# A nanobody against a Paenibacillaceae metallophosphoesterase

The target, a metallophosphoesterase or one domain of it: MMISQKEEVYTTVHDQEVVLLDMNQGKYFGLEGAAMALWNELSQGPVTTSAILEKWKTIYDQAEDELNSLLTQSLEELTAKRLVVVDT

The starting nanobody (VHH): QWQLVESGGGLVQAGGSLRLSCTASGFTKIIKKIGWYRQTAGNEREWVAFIRSDGSIGYADSVKGRFTISRDNAKNTVYLQMNSLKPEDTAVYYCAALVRGPGPAGLFEYYWGQGTPVTVSS

The site spans target strands carrying H14, E17, V19 and K27 to L31, loop residues such as D15, E32 and L83, and a helical stretch from Q73 to K81. The binder meets it mainly through CDR3. Residues are numbered sequentially along each chain, not by an antibody scheme.

All structures and outcomes here are computed rather than measured. Each step edits the current lead, the best design so far, and is compared with it.

## CDR3 along the target's strand and helix

Binder F108 makes a backbone hydrogen bond with target G30 and rests against G30 and E32. Does F108S leave the target bound more firmly than the starting design does?

Prediction: Yes, more firmly. Serine keeps the backbone bond and gives up the packing, which suggests that a small polar side chain suits this spot beside an acidic residue better than an aromatic ring. F108S is carried forward.

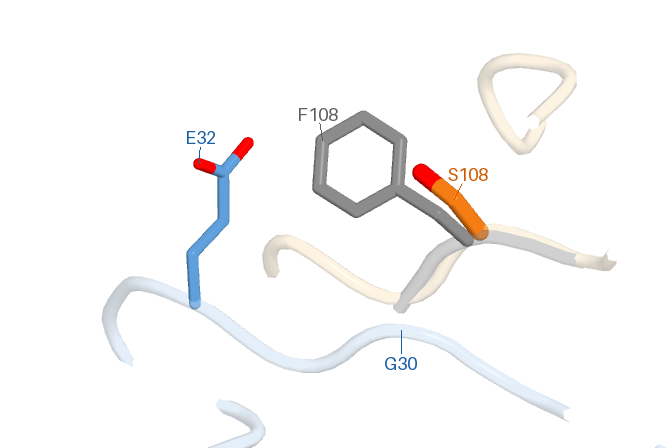
F108S beside target G30 and E32, with the old side chain in gray, the new one in orange and target residues in blue. The close-ups each come from a single predicted structure, whose polar contacts are dashed; the text counts only contacts that most of the models share.

Binder K29, in CDR1, has no lasting contact with the target, while binder P104 lies against target Q73. Is K29G/P104M a stronger binder, a weaker binder or unchanged?

Prediction: A much stronger binder. G29 stays out of steady contact, and M104 lies along target E77 and K81. The loop also resettles: the backbones of binder G106 and L107 gain hydrogen bonds to target E77, while binder A105 lets go of target A34, A35 and S74. Methionine's reach is a plausible cause, though this step cannot separate the edits. Both join the current lead.

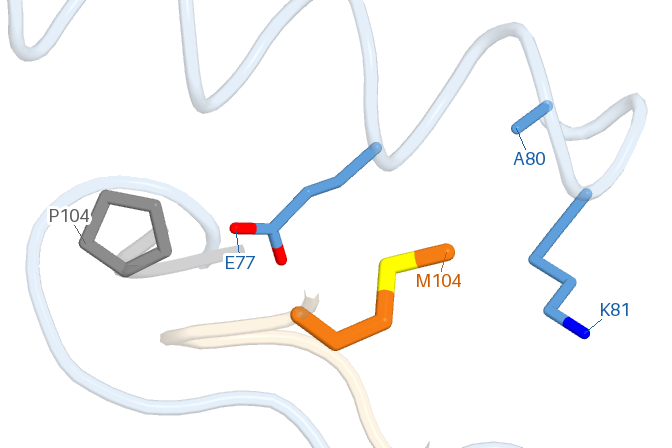
P104M near target E77, A80 and K81, with the old binder laid onto the new pose.

Binder S108 touches the target only through its backbone bond with G30. Which word fits binding after S108L, stronger or weaker?

Prediction: Weaker. Leucine keeps the bond and presses against target G30, L31 and E32, but binder M104 loses target K81 and binder L107 loses target L31. Bulk here seems to unsettle the neighbouring residues. Serine stays.

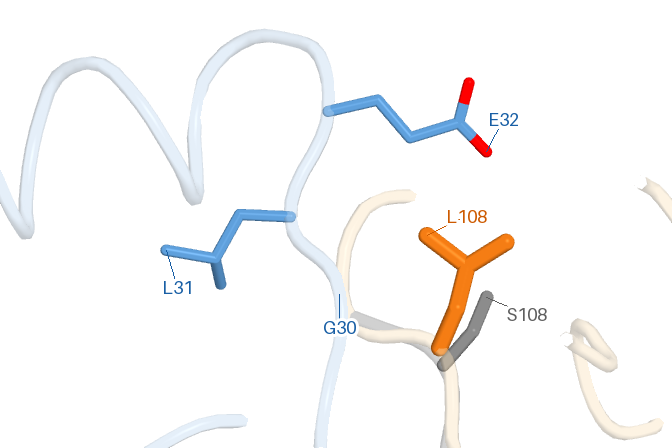
S108L beside target G30, L31 and E32.

## CDR2 and the middle of CDR3

Binder G58, in CDR2, grazes target D15, and binder M104 rests on target E77 and K81. Is complex formation favoured or disfavoured by G58L/M104A?

Prediction: Disfavoured. L58 packs against target D15, while A104 only brushes target Q73 and E77. The loop's backbone bonds revert to their starting pattern. Losing methionine's packing could explain the drop, as could placing leucine against a charged residue. Neither edit is kept.

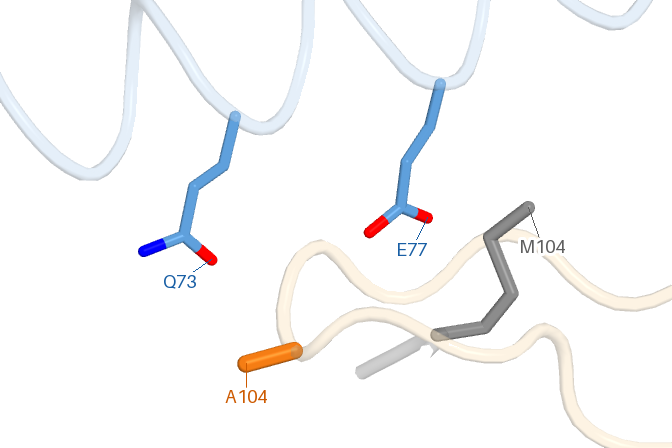
M104A near target Q73 and E77, with the old binder laid onto the new pose.

Binder G58 sits at the fringe of target D15, and binder S108 pairs its backbone with target G30. Would you expect G58L/S108F to help the binder engage the target?

Prediction: No, it should hinder engagement severely. No reliable pose emerges, so there are no new contacts to interpret. The return of bulk at position 108 is a reasonable suspect, but L58 may contribute. The current lead stands.

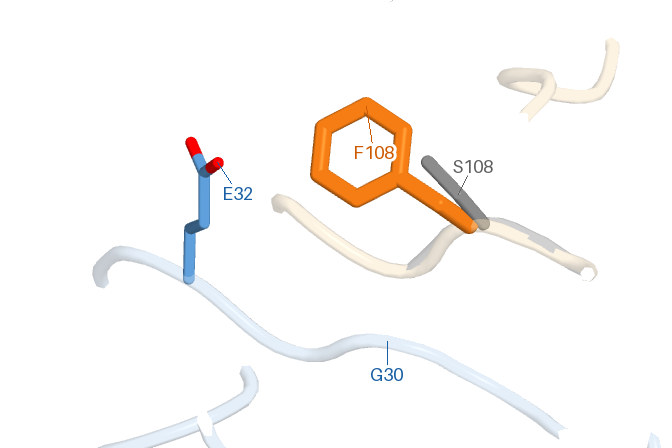
S108F beside target G30 and E32.

The backbones of binder A105 and S108 hydrogen-bond to target E77 and G30, respectively. Is A105P/S108F expected to keep, gain or lose binding?

Prediction: Likely to lose a great deal. P105 touches target Q73 and E77 but lacks the hydrogen bond, as expected of a residue with no backbone NH. F108 again covers target G30 and E32, and binder L107 slips off target L83. Either edit could be responsible, and both are dropped.

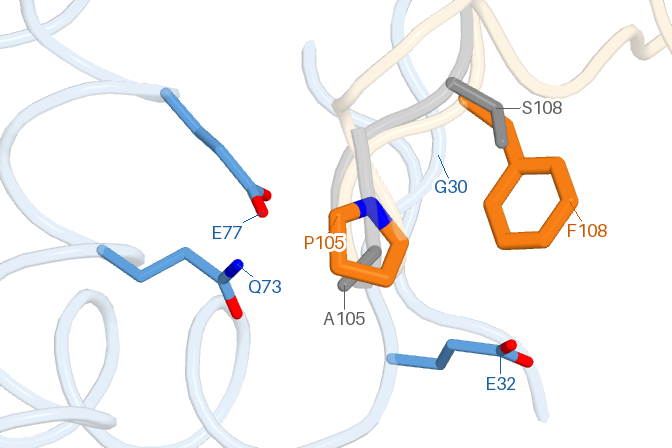
A105P/S108F with target G30, E32, Q73 and E77.

## CDR3 beside target K27 to E32

Binder Y110 nestles against target V19, Y28 and F29 and pairs its backbone with Y28. Does Y110R hold the target more firmly than the current lead does?

Prediction: No, far less firmly. The complex cannot be modelled with confidence. A flexible, charged arginine is probably a poor substitute for a flat ring on this hydrophobic patch. Tyrosine stays.

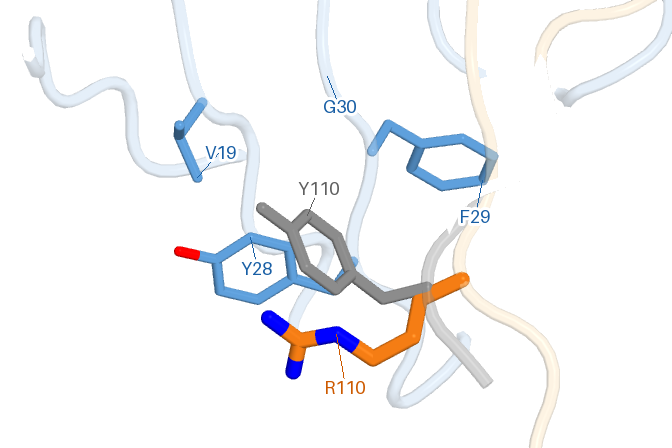
Y110R with target V19, Y28, F29 and G30.

Binder S108 contributes just its backbone bond with target G30. Does S108F on its own make a stronger binder, a weaker binder or no change?

Prediction: A much weaker binder. The ring adds packing against target G30 and E32, and binder A105 gains contacts with target A35, Q73 and S74. However, binder M104 leaves target E77 and K81, and binder G106 loses its bond to E77. Bulk apparently pushes the loop into a poorer arrangement. This edit is discarded, and it could by itself account for the losses in both pairs that contained it.

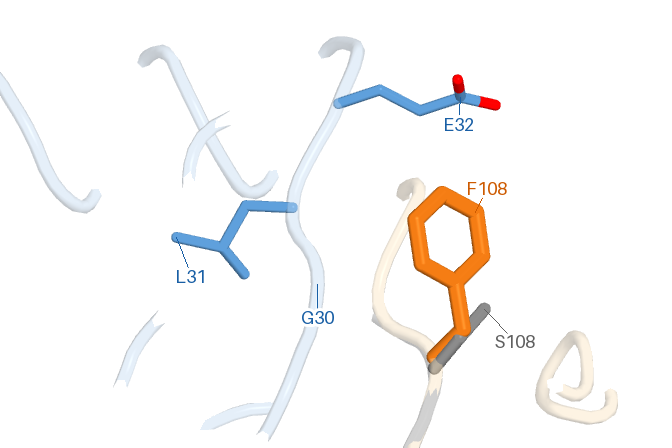
S108F beside target G30, L31 and E32.

Binder E109 forms salt bridges with target K27 and K81 and leans on target F29. Is binding stronger or weaker with E109V?

Prediction: Far weaker. Valine still touches F29, but both salt bridges vanish and binder M104 loses target K81. New hydrogen bonds from binder R52 and Y110 to target D15 and E17 do not compensate. A negative charge between the two lysines appears important, and glutamate stays.

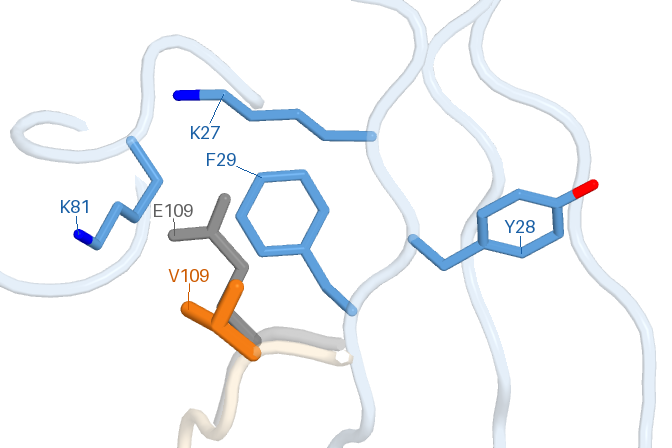
E109V among target K27, Y28, F29 and K81.

## The CDR3 tip and the target helix

Binder G106 uses its backbone to hydrogen-bond with target E32 and E77. Does G106R favour or disfavour complex formation?

Prediction: It strongly disfavours it. Arginine keeps the bond with target E32 and lies against E32 and G33, but the E77 bond goes. Binder L107 also loses target L31, although binder K33 gains a salt bridge with target D15. The loop may need glycine's small size or backbone freedom here, and G106 remains.

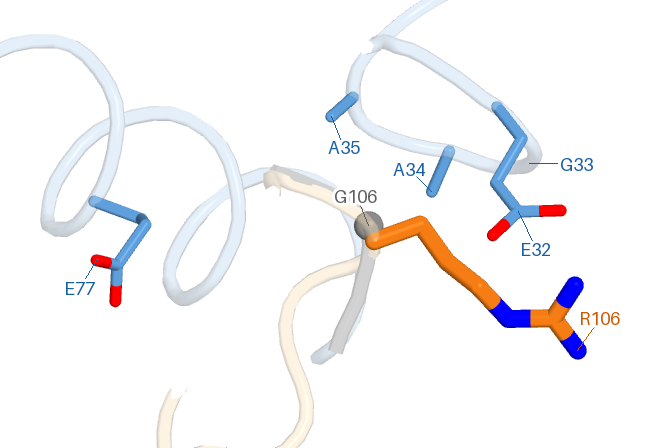
G106R with target E32, G33, A34, A35 and E77.

Binder M104 lies along target E77 and K81, and the backbone of binder A105 bonds to E77. Should M104V/A105L help the binder engage?

Prediction: No, it should hinder engagement greatly. V104 hardly reaches target E77, while L105 keeps the backbone bond and adds contact with target Q73. Short, branched valine probably cannot replace methionine, though a cost from leucine is also possible. Neither is kept.

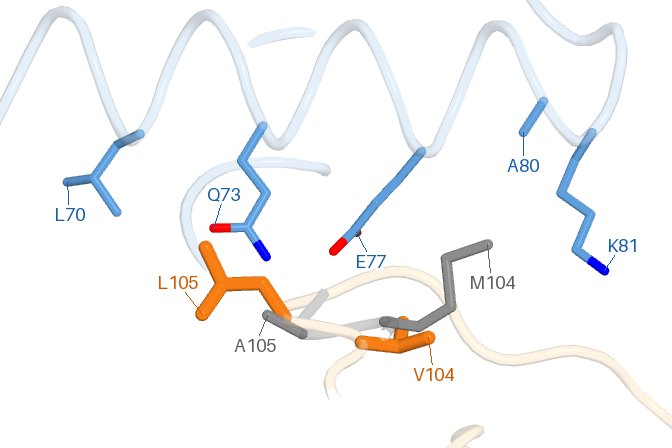
M104V/A105L with target L70, Q73, E77, A80 and K81.

M104A alone trims the binder side chain that rests on target E77 and K81. Is this variant expected to keep, gain or lose binding?

Prediction: Likely to lose binding. Alanine only skims target Q73 and E77, and new packing of binder A105 against E77 does not make up the difference. With the edit isolated, the result supports the idea that methionine's long side chain is useful along the helix. M104 stays.

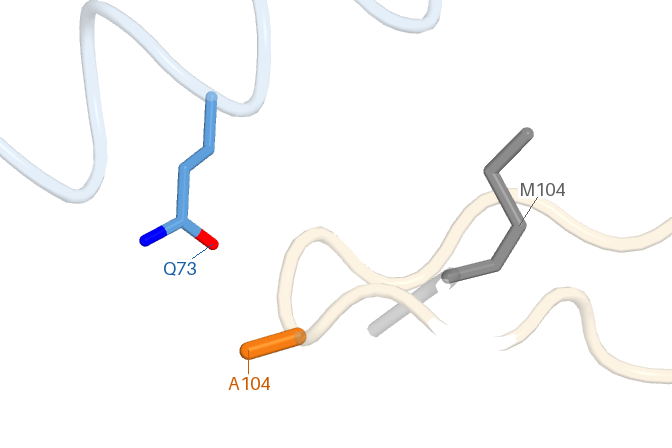
M104A near target Q73, with the old binder laid onto the new pose.

Binder L107 sits among target F29, L31, E77, L78, K81 and L83, with a backbone bond to E77. Does L107E leave the target bound more firmly?

Prediction: No, much less firmly. The variant has no dependable pose. Burying a carboxylate in this largely hydrophobic pocket, close to acidic target E77, is likely to be very costly. Leucine is retained.

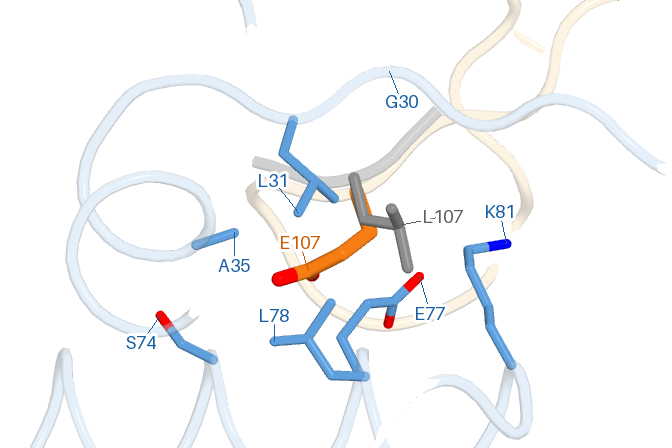
L107E with target G30, L31, A35, S74, E77, L78 and K81.

Binder A105 meets the target through a backbone bond to E77. Where does A105V belong: stronger binder, weaker binder or no change?

Prediction: Essentially no change. Valine preserves the bond and adds contact with target Q73, so the position seems to tolerate a slightly larger side chain without profiting from it. The current lead keeps alanine.

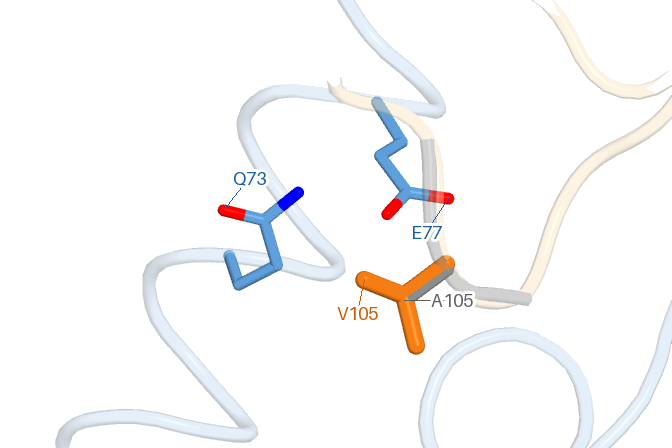
A105V beside target Q73 and E77.

## Either side of the CDR3 tip

Binder S108 bonds to target G30 through its backbone, and S108G removes its side chain. Is the resulting binding stronger or weaker?

Prediction: Weaker. The backbone bond survives, but binder K32 loses its salt bridge with target E32 and binder M104 loses target K81. Polar contacts gained at target D15 and E17 fail to offset this. The contacts at position 108 do not explain the drop, though glycine may leave the segment too flexible. Serine stays.

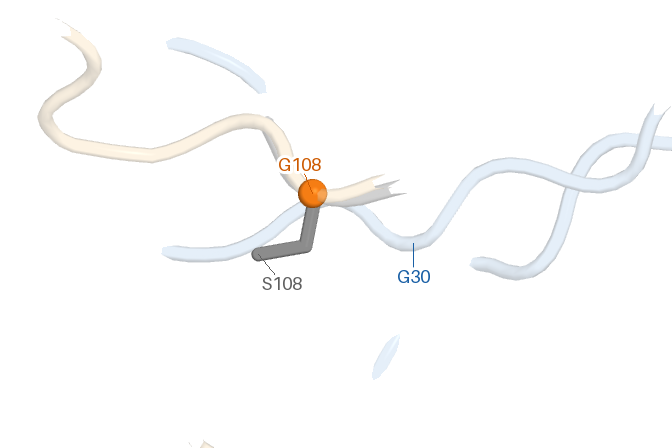
S108G beside target G30.

Binder G101 has no persistent contact with the target. Is complex formation favoured or disfavoured by G101E?

Prediction: Favoured. E101 forms a salt bridge with target K81, which also keeps its pairing with binder E109. The added charge probably helps secure CDR3 to the helix. G101E joins the current lead.

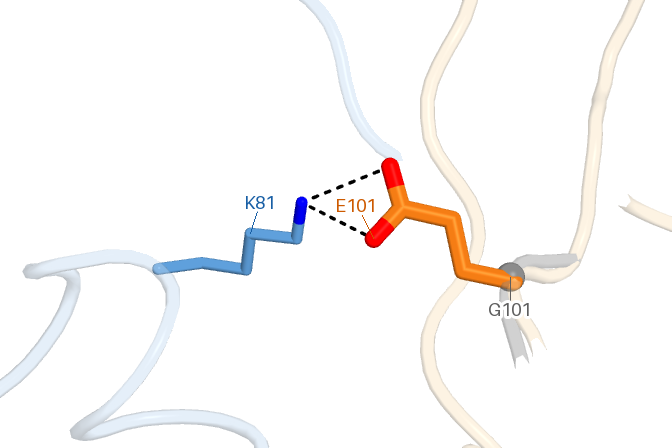
G101E beside target K81.

## The whole interface

The best design overall is K29G/G101E/P104M/F108S. It is predicted to bind far better than the start, and its interface is modelled with confidence.

Its sequence: QWQLVESGGGLVQAGGSLRLSCTASGFTGIIKKIGWYRQTAGNEREWVAFIRSDGSIGYADSVKGRFTISRDNAKNTVYLQMNSLKPEDTAVYYCAALVREPGMAGLSEYYWGQGTPVTVSS

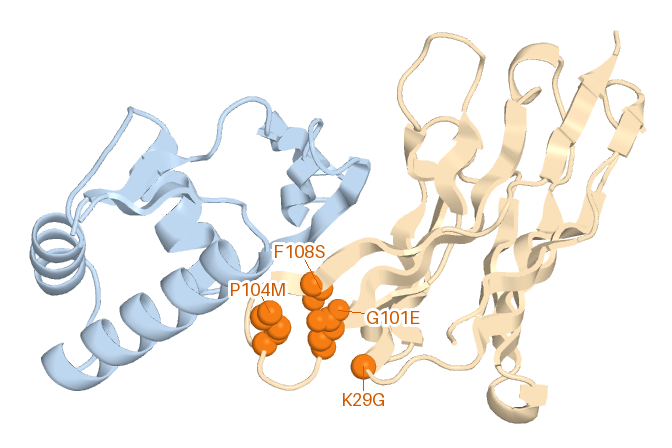
The whole final complex, with the target in pale blue, the binder in pale orange and side chains that differ from the start as orange spheres.

What does this target want from a binder?

The predictions favour a CDR3 whose backbone pairs with target Y28, G30 and E32 and hydrogen-bonds to target E77. Binder L107 fills the hydrophobic pocket between strand and helix, and aromatic Y110 covers target V19, Y28 and F29. A long, flexible methionine suits binder position 104 along the helix. Acidic side chains suit binder positions 101 and 109, both meeting target K81 and the latter also K27. Around this core, binder K32, K33, R52 and R100 pair with the acidic target residues D15, E17 and E32, though no step edits these binder positions.

The predictions also favour glycine at binder position 106 and serine at 108, with alanine or valine at 105. They argue against bulk or glycine at 108, arginine at 106, a short side chain at 104, removing the charge at 109, and putting a charge in place of L107 or Y110. Extra packing at one position is a poor trade when the rest of the loop loses its modelled hold.